Editing a minibinder against a Vibrio leucine-rich repeat protein

The starting design is an 85-residue minibinder that lays three helices against a leucine-rich repeat protein from Vibrio. The structures here are computed, so every effect on binding is a prediction rather than a measurement.

Target sequence: MTTHTLEVNDVKFDKETGTILSYEADYRDIEIPSHFDNVEVRIIGRNAFCHNWITNIILPNTLQRLEYGALSMNFITHIVVPESVEFIGEYALYMEDAEIKVDILNENADVDYCAIHSPEYLDELEEDEF

Starting binder: MREELEKIRERLKKVSYKIPEELADKIIFMMFYVLKKIEKKNMSDENIVKFLKKLIKVMNKYDLESLPEPVKEVIEMIKDVVRKN

Helix 1 of the binder runs past target Ser22, Asn47 and His51. Helix 2 crosses the middle of the site, where binder Phe29, Phe32 and Tyr33 gather around target Met73, and its lysines reach target Glu96 and Asp97. Helix 3 lies against target Glu124, Leu125 and Phe130. Each round edits the best design so far, called the reference.

Round 1. The edits are p.Asp25Asn and p.Glu39His, at helix 2 positions resting on target Tyr68 and Trp53, respectively. The modelled interface improves, and both enter the reference. Those contacts persist, and binder Asn25 adds hydrogen bonds to target Arg46 and Asn47. An amide, able to donate as well as accept, may suit this polar patch, though shedding negative charge near an acidic target could help at either position.

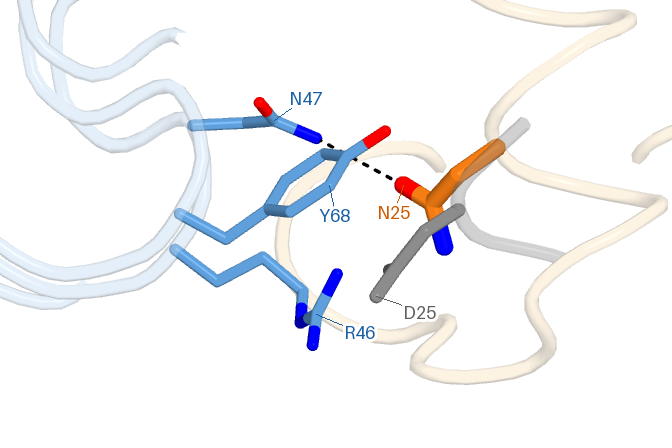
The p.Asp25Asn site, with the old side chain gray, the new one orange, and target Arg46, Asn47 and Tyr68 blue. These views use one predicted model apiece and draw its polar contacts as dashes; the discussion ignores those that don't recur across predictions.

Round 2. Here p.Phe32Tyr alters a ring lying against target Cys50, His51 and Met73, while p.Lys40Ile replaces a lysine paired with target Glu96 and Asp97. The pair is expected to reduce affinity. The tyrosine keeps the ring's contacts, whereas the isoleucine meets target Phe75 and cannot form salt bridges. Lost charge pairing is the likelier cause, although the added hydroxyl is not cleared.

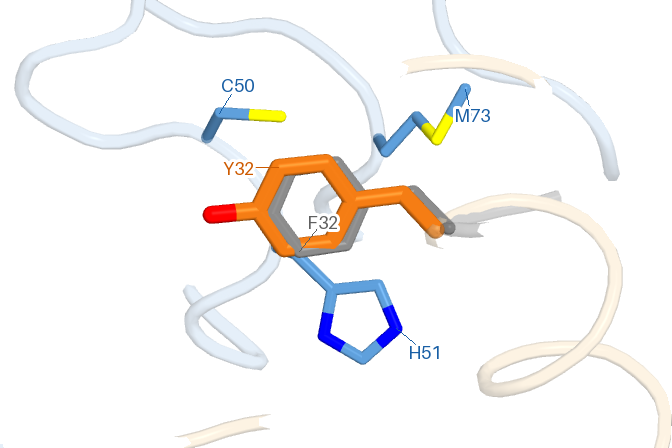
The p.Phe32Tyr edit beside target Cys50, His51 and Met73.

Round 3. The same ring is changed by p.Phe32Ser, alongside p.Lys61Arg at a salt bridge to target Glu124. The modelled interface deteriorates sharply, and the binder can no longer be placed reliably. Arginine preserves the charge, so suspicion falls on the loss of aromatic packing.

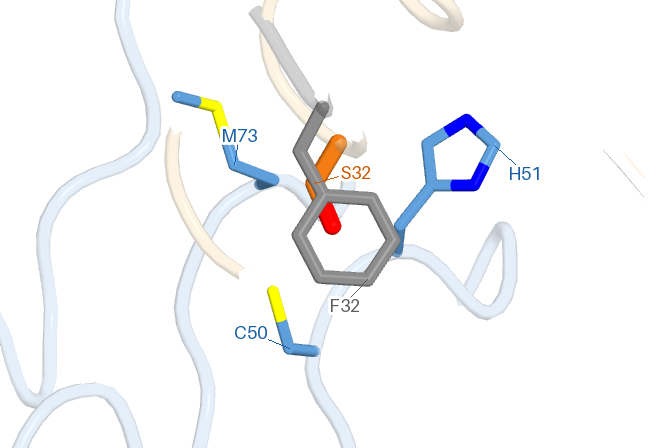
Target Cys50, His51 and Met73 around p.Phe32Ser.

Round 4. Next come p.Phe29Arg and p.Tyr33Trp. Binder Phe29 sits among target Tyr68, Ser72, Met73, Tyr91 and Tyr121, and binder Tyr33 meets target Glu96, Leu122 and Leu125. These edits are expected to reduce affinity greatly, and no dependable binding arrangement emerges. Burying a charge among aromatics or crowding in an indole could each be responsible.

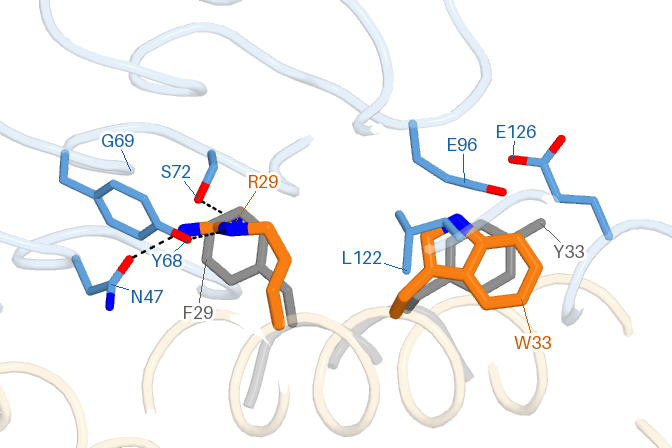
The p.Phe29Arg and p.Tyr33Trp edits, with target residues including Tyr68, Ser72, Glu96 and Leu122.

Round 5. This round combines p.Lys37Ala, at a lysine grazing target Glu96, with p.Phe51Lys, at a ring resting on target Phe130. The modelled interface deteriorates severely, leaving the binder's placement uncertain. A charge at binder position 51 may spoil hydrophobic packing, though the alanine's share is unknown.

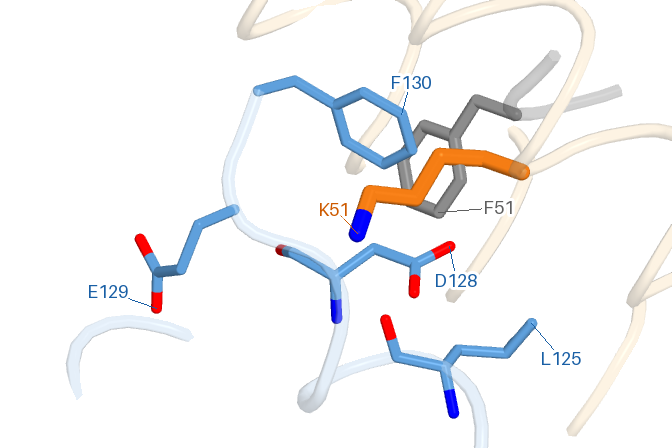
The p.Phe51Lys variant laid onto the earlier design's pose, near target Leu125, Asp128, Glu129 and Phe130.

Round 6. In helix 1, p.Tyr17Arg replaces a ring touching target Lys12, Leu21 and Ser22. It is expected to enhance affinity and is carried forward. The arginine lies along target Ser22 and Asn47, and binder Ile19 gains a backbone hydrogen bond to target Arg46, although binder Asn25 loses its bond to target Asn47. A flexible, positive side chain may let this end settle better against an acidic protein.

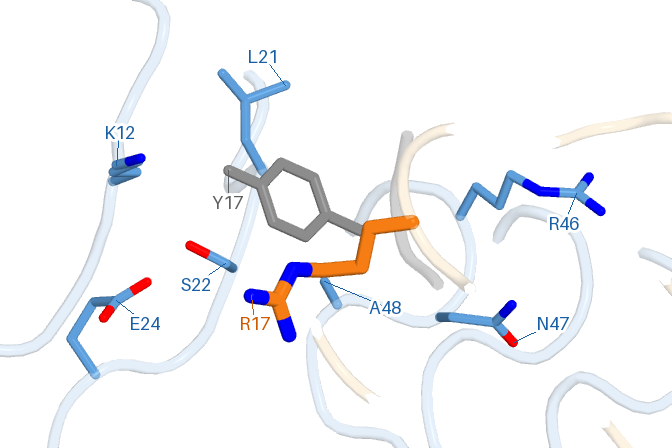
The p.Tyr17Arg site, with target residues including Lys12, Leu21, Ser22 and Asn47.

Round 7. Binder Arg9 hydrogen-bonds to the backbone and side chain of target His51 and leans on target Trp53, while binder His39 touches target Trp53 and Phe75. With p.Arg9Asp and the reversion p.His39Glu, the modelled interface deteriorates markedly. The aspartate still bonds to target His51 but loses the backbone bond and the packing, and the glutamate retains only target Trp53. Shorter reach and added negative charge may both contribute.

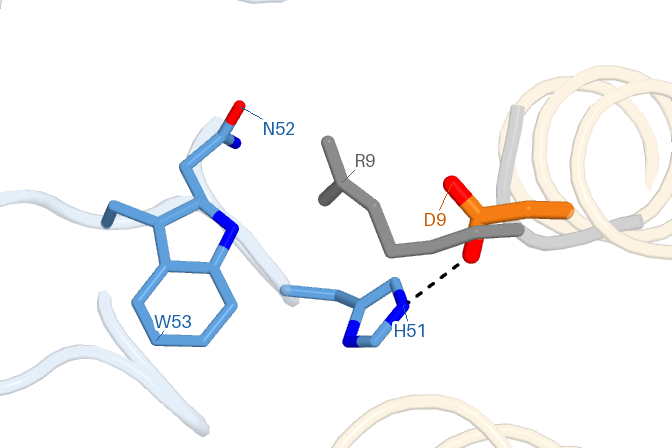
The p.Arg9Asp edit beside target His51, Asn52 and Trp53.

Round 8. Now p.Arg9Ser alone changes that arginine against target His51 and Trp53. It is expected to reduce affinity substantially. Serine bonds to target His51 without covering either ring, and binder Phe32 loses its backbone bond to that histidine. Removing the arginine is thus costly by itself, probably because a short polar group cannot supply its reach and packing.

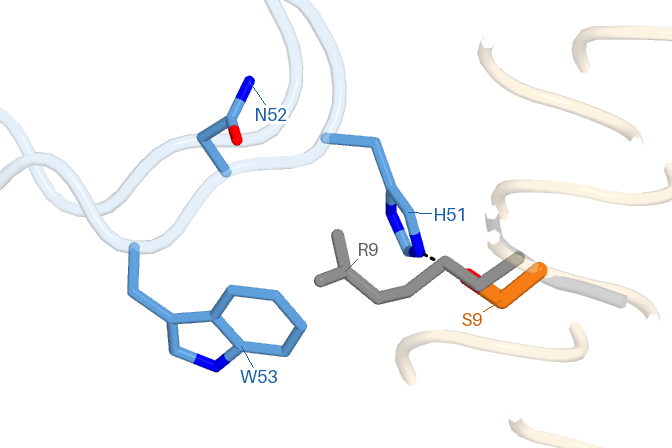
Target His51, Asn52 and Trp53 around p.Arg9Ser.

Round 9. The edits are p.Lys40Arg, at the lysine contacting target Phe75, Glu96 and Asp97, and p.Met43Ile, at a loop residue with no persistent partner in the reference. The modelled interface deteriorates. The arginine keeps target Phe75 but drops the salt bridges, and the isoleucine finds no lasting contact. Together with round 2, this suggests that lysine's geometry matters as well as its charge, though neither round isolates it.

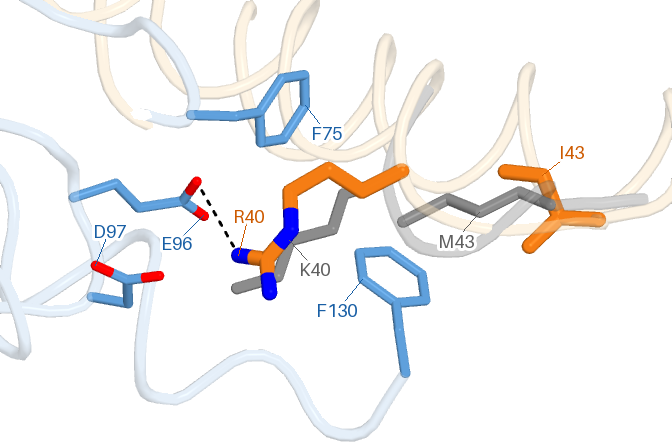
The p.Lys40Arg and p.Met43Ile edits with target Phe75, Glu96, Asp97 and Phe130.

Round 10. Binder Pro20 brushes target Arg46, and binder Lys54 bonds to the backbone of target Glu124. After p.Pro20Glu and p.Lys54Leu, the modelled interface is essentially unchanged, so the reference stands. The glutamate rests on target Arg46 without a salt bridge, and the leucine trades the hydrogen bond for contact with target Leu125. The effects may be small or may cancel.

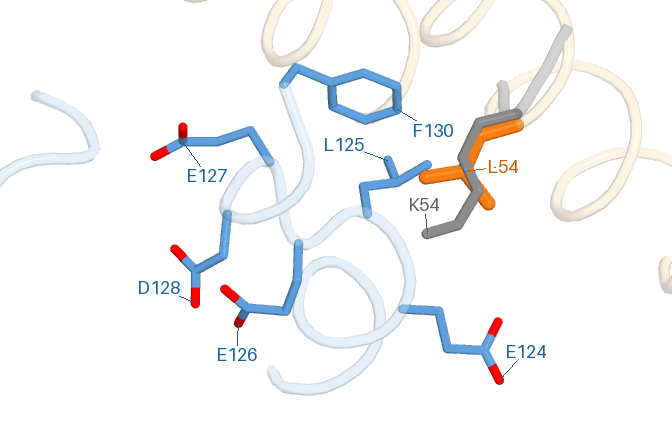
The p.Lys54Leu site, with target residues including Glu124 and Leu125.

Round 11. Here p.Phe32Asn replaces the ring beside target Cys50, His51 and Met73, and p.Leu55Gln replaces a leucine touching target Leu125. Together they are expected to reduce affinity greatly, with no trustworthy placement of the binder. Both put amides where nonpolar packing was, so either could be responsible.

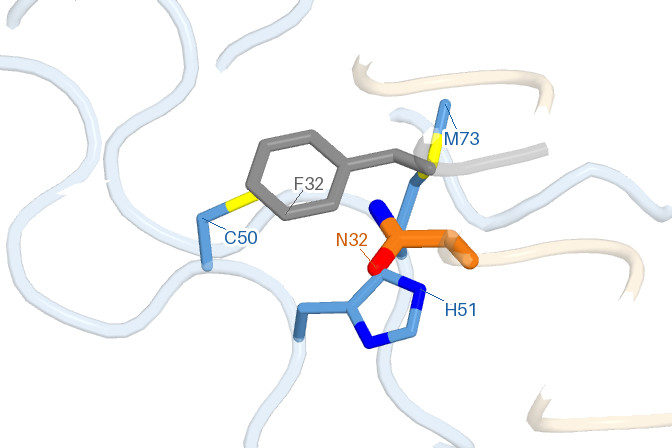
The p.Phe32Asn variant laid onto the earlier design's pose, with target Cys50, His51 and Met73.

Round 12. With p.Arg9Tyr, an aromatic takes the arginine's place at target His51 and Trp53. The modelled interface deteriorates steeply, and the complex is too uncertain to read contacts from. Bulk apparently cannot substitute for a flexible chain ending in a charged hydrogen-bond donor.

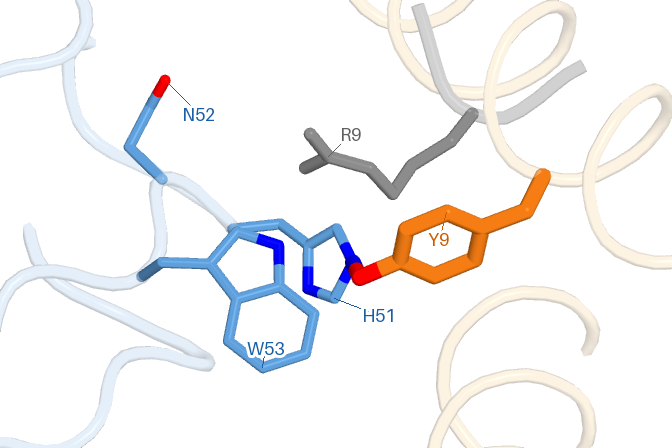
The p.Arg9Tyr edit with target His51, Asn52 and Trp53.

Round 13. This round pairs p.Ile19Gln, where the backbone bonds to target Arg46, with p.Phe51Tyr, against target Phe130. Predicted affinity holds about level, and neither is kept. The backbone bond survives, while the tyrosine retains target Phe130, bonds to the backbone of target Leu125 and reaches target Glu127. An aromatic seems tolerated here, but the contacts do not explain the lack of gain.

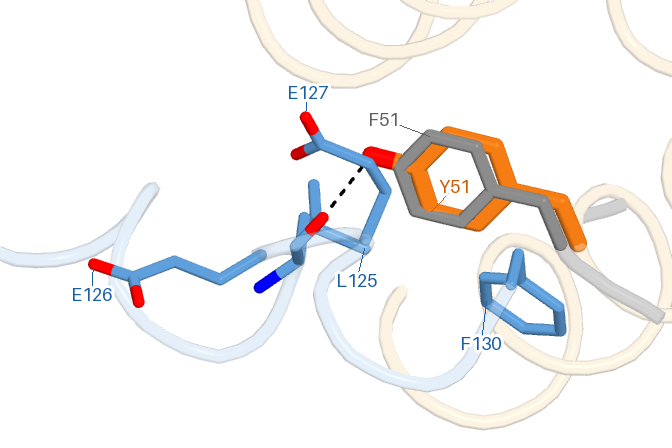
Target Leu125, Glu126, Glu127 and Phe130 around p.Phe51Tyr.

Round 14. The edits p.Phe29Leu and p.Phe32Asn change the rings flanking target Met73, the first among the target's tyrosines and the second beside its Cys50 and His51. The modelled interface deteriorates drastically, with no well-defined docking. Every variant with a small polar residue at binder position 32 has fared this way, which points there, although each carried another edit.

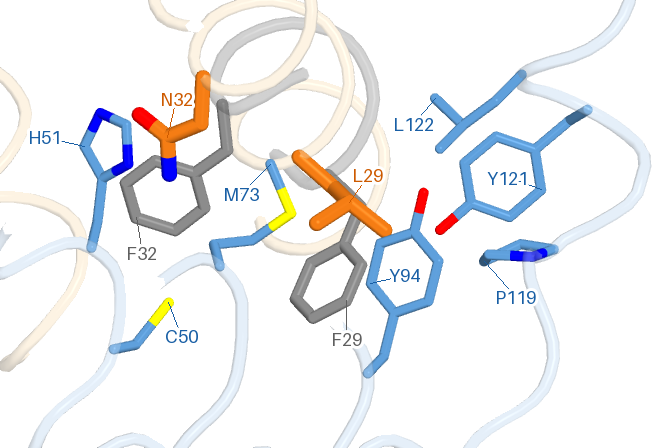
The p.Phe29Leu and p.Phe32Asn edits, with target residues including His51, Met73, Tyr94 and Tyr121.

Round 15. The edit p.Tyr33Phe removes the hydroxyl from a ring touching target Glu96, Leu122 and Leu125. Expected affinity stays much the same, and the reference is retained. Phenylalanine keeps those neighbours and adds target Glu126, so the hydroxyl appears dispensable.

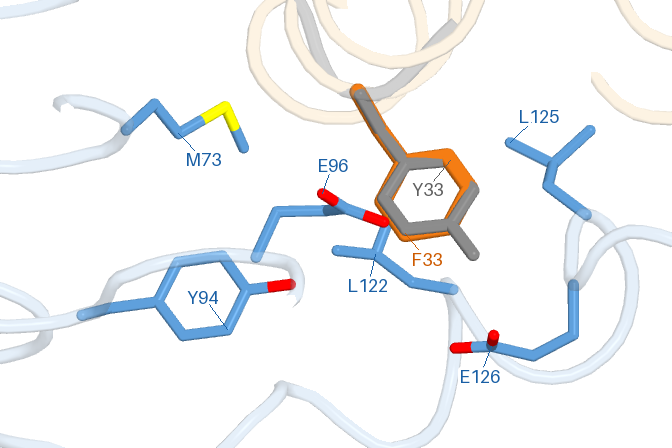
The p.Tyr33Phe site, with target residues including Glu96, Leu122, Leu125 and Glu126.

Round 16. Here p.Pro20Asp changes the proline skimming target Arg46, and p.Phe29Leu the ring among target Tyr68, Met73, Tyr91 and Tyr121. The modelled interface improves, making this the reference. The aspartate forms a salt bridge with target Arg46, which glutamate did not in round 10. The leucine leaves target Tyr68 but adds target Tyr94, Pro119 and Leu122. Either charge pairing or a better hydrophobic fit could explain the gain, and leucine's acceptance here further implicates p.Phe32Asn in round 14.

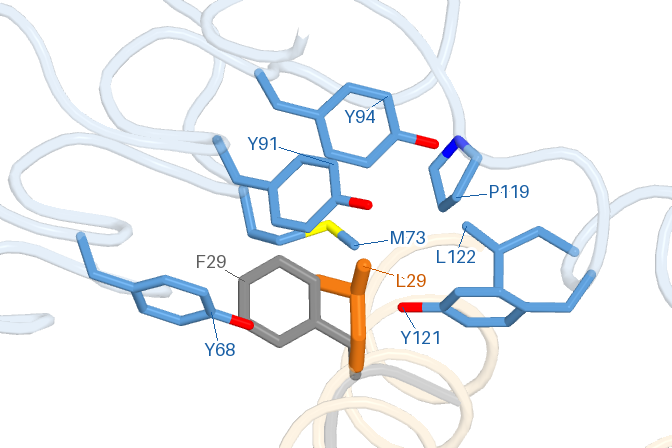
The p.Phe29Leu edit among target Tyr68, Met73, Tyr91, Tyr94, Pro119, Tyr121 and Leu122.

Round 17. Binder Lys13 lies against target His51 and hydrogen-bonds to target Asn52. The edit p.Lys13Met is expected to reduce affinity. Methionine makes only glancing contact with that loop, and binder Arg9 loses a hydrogen bond to target His51. The lysine's amino group probably helps secure this polar network.

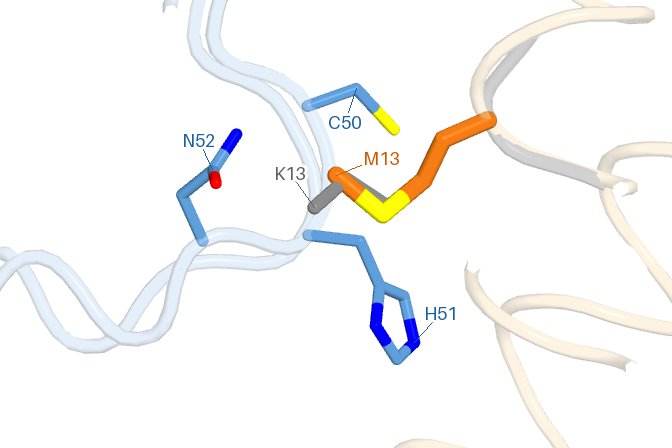
Target Cys50, His51 and Asn52 around p.Lys13Met.

Round 18. The same lysine is changed by p.Lys13Leu, together with p.Lys41Val at a residue just reaching target Phe130. The modelled interface deteriorates considerably. The leucine touches target Cys50 instead of His51 and Asn52, the valine has no stable partner, and binder Arg9 and Lys36 both lose target Trp53. The missing amino group at position 13 plausibly hurts again, though the larger drop cannot be assigned to either edit.

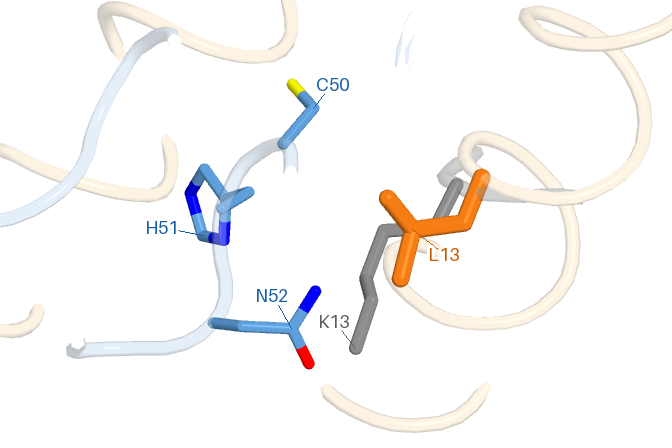
The p.Lys13Leu edit beside target Cys50, His51 and Asn52.

Round 19. In helix 3, p.Lys54Trp replaces a lysine that bonds to the backbone of target Glu124 and touches target Leu125. Predicted affinity is about unchanged, and the edit is not adopted. Tryptophan preserves those interactions and adds packing and a hydrogen bond with target Asp128. As in round 10, this position appears permissive.

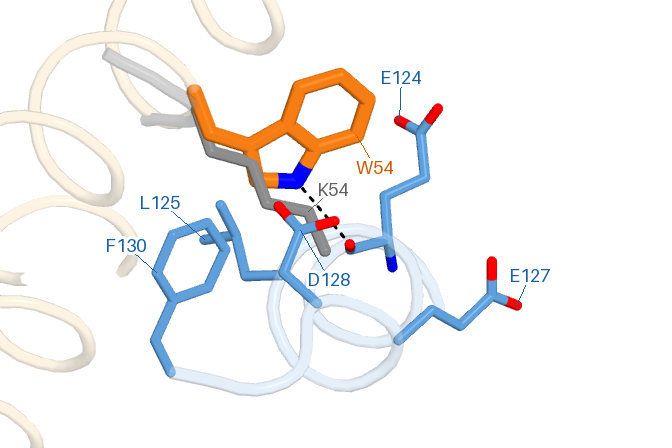
The p.Lys54Trp site with target Glu124, Leu125, Glu127, Asp128 and Phe130.

The best design is the reference from round 16, carrying p.Tyr17Arg, p.Pro20Asp, p.Asp25Asn, p.Phe29Leu and p.Glu39His. Its interface is modelled with confidence, and together the edits are expected to enhance affinity greatly over the start.

Final binder: MREELEKIRERLKKVSRKIDEELANKIILMMFYVLKKIHKKNMSDENIVKFLKKLIKVMNKYDLESLPEPVKEVIEMIKDVVRKN

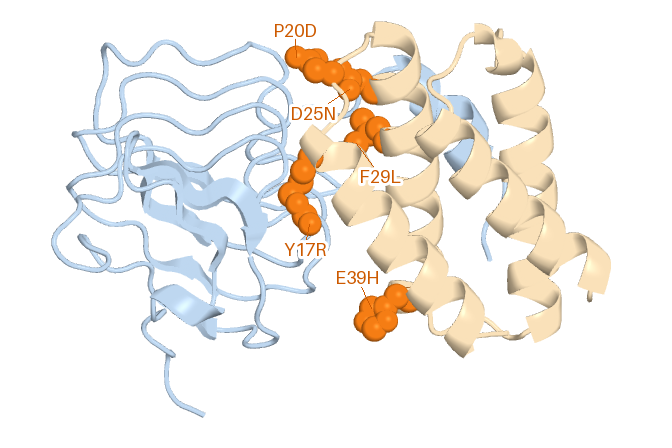
The whole final complex, with the target pale blue, the binder pale orange, and side chains that differ from the start as orange spheres.

The predictions favor a hydrophobic centre around target Met73, with leucine at binder position 29, phenylalanine at 32, and tyrosine or phenylalanine at 33. The target loop from His51 to Trp53 prefers long, positive hydrogen-bond donors, namely binder Arg9 and Lys13, each supported by single edits. Around target Arg46 and Asn47, the favored binder residues are Arg17, Asp20 and Asn25, though only the arginine was tested alone. Paired edits also support binder His39 against target Trp53 and Phe75, binder Lys40 against target Glu96 and Asp97, and an aromatic at binder position 51 against target Phe130.

On the binder, the predictions argue against replacing Arg9 or making position 13 nonpolar. Less directly, they disfavor small polar residues at 32, positive charge at 29 or 51, and exchanging Lys40 even for arginine. Extra contacts from helix 3 to the target's acidic tail bring no clear predicted benefit.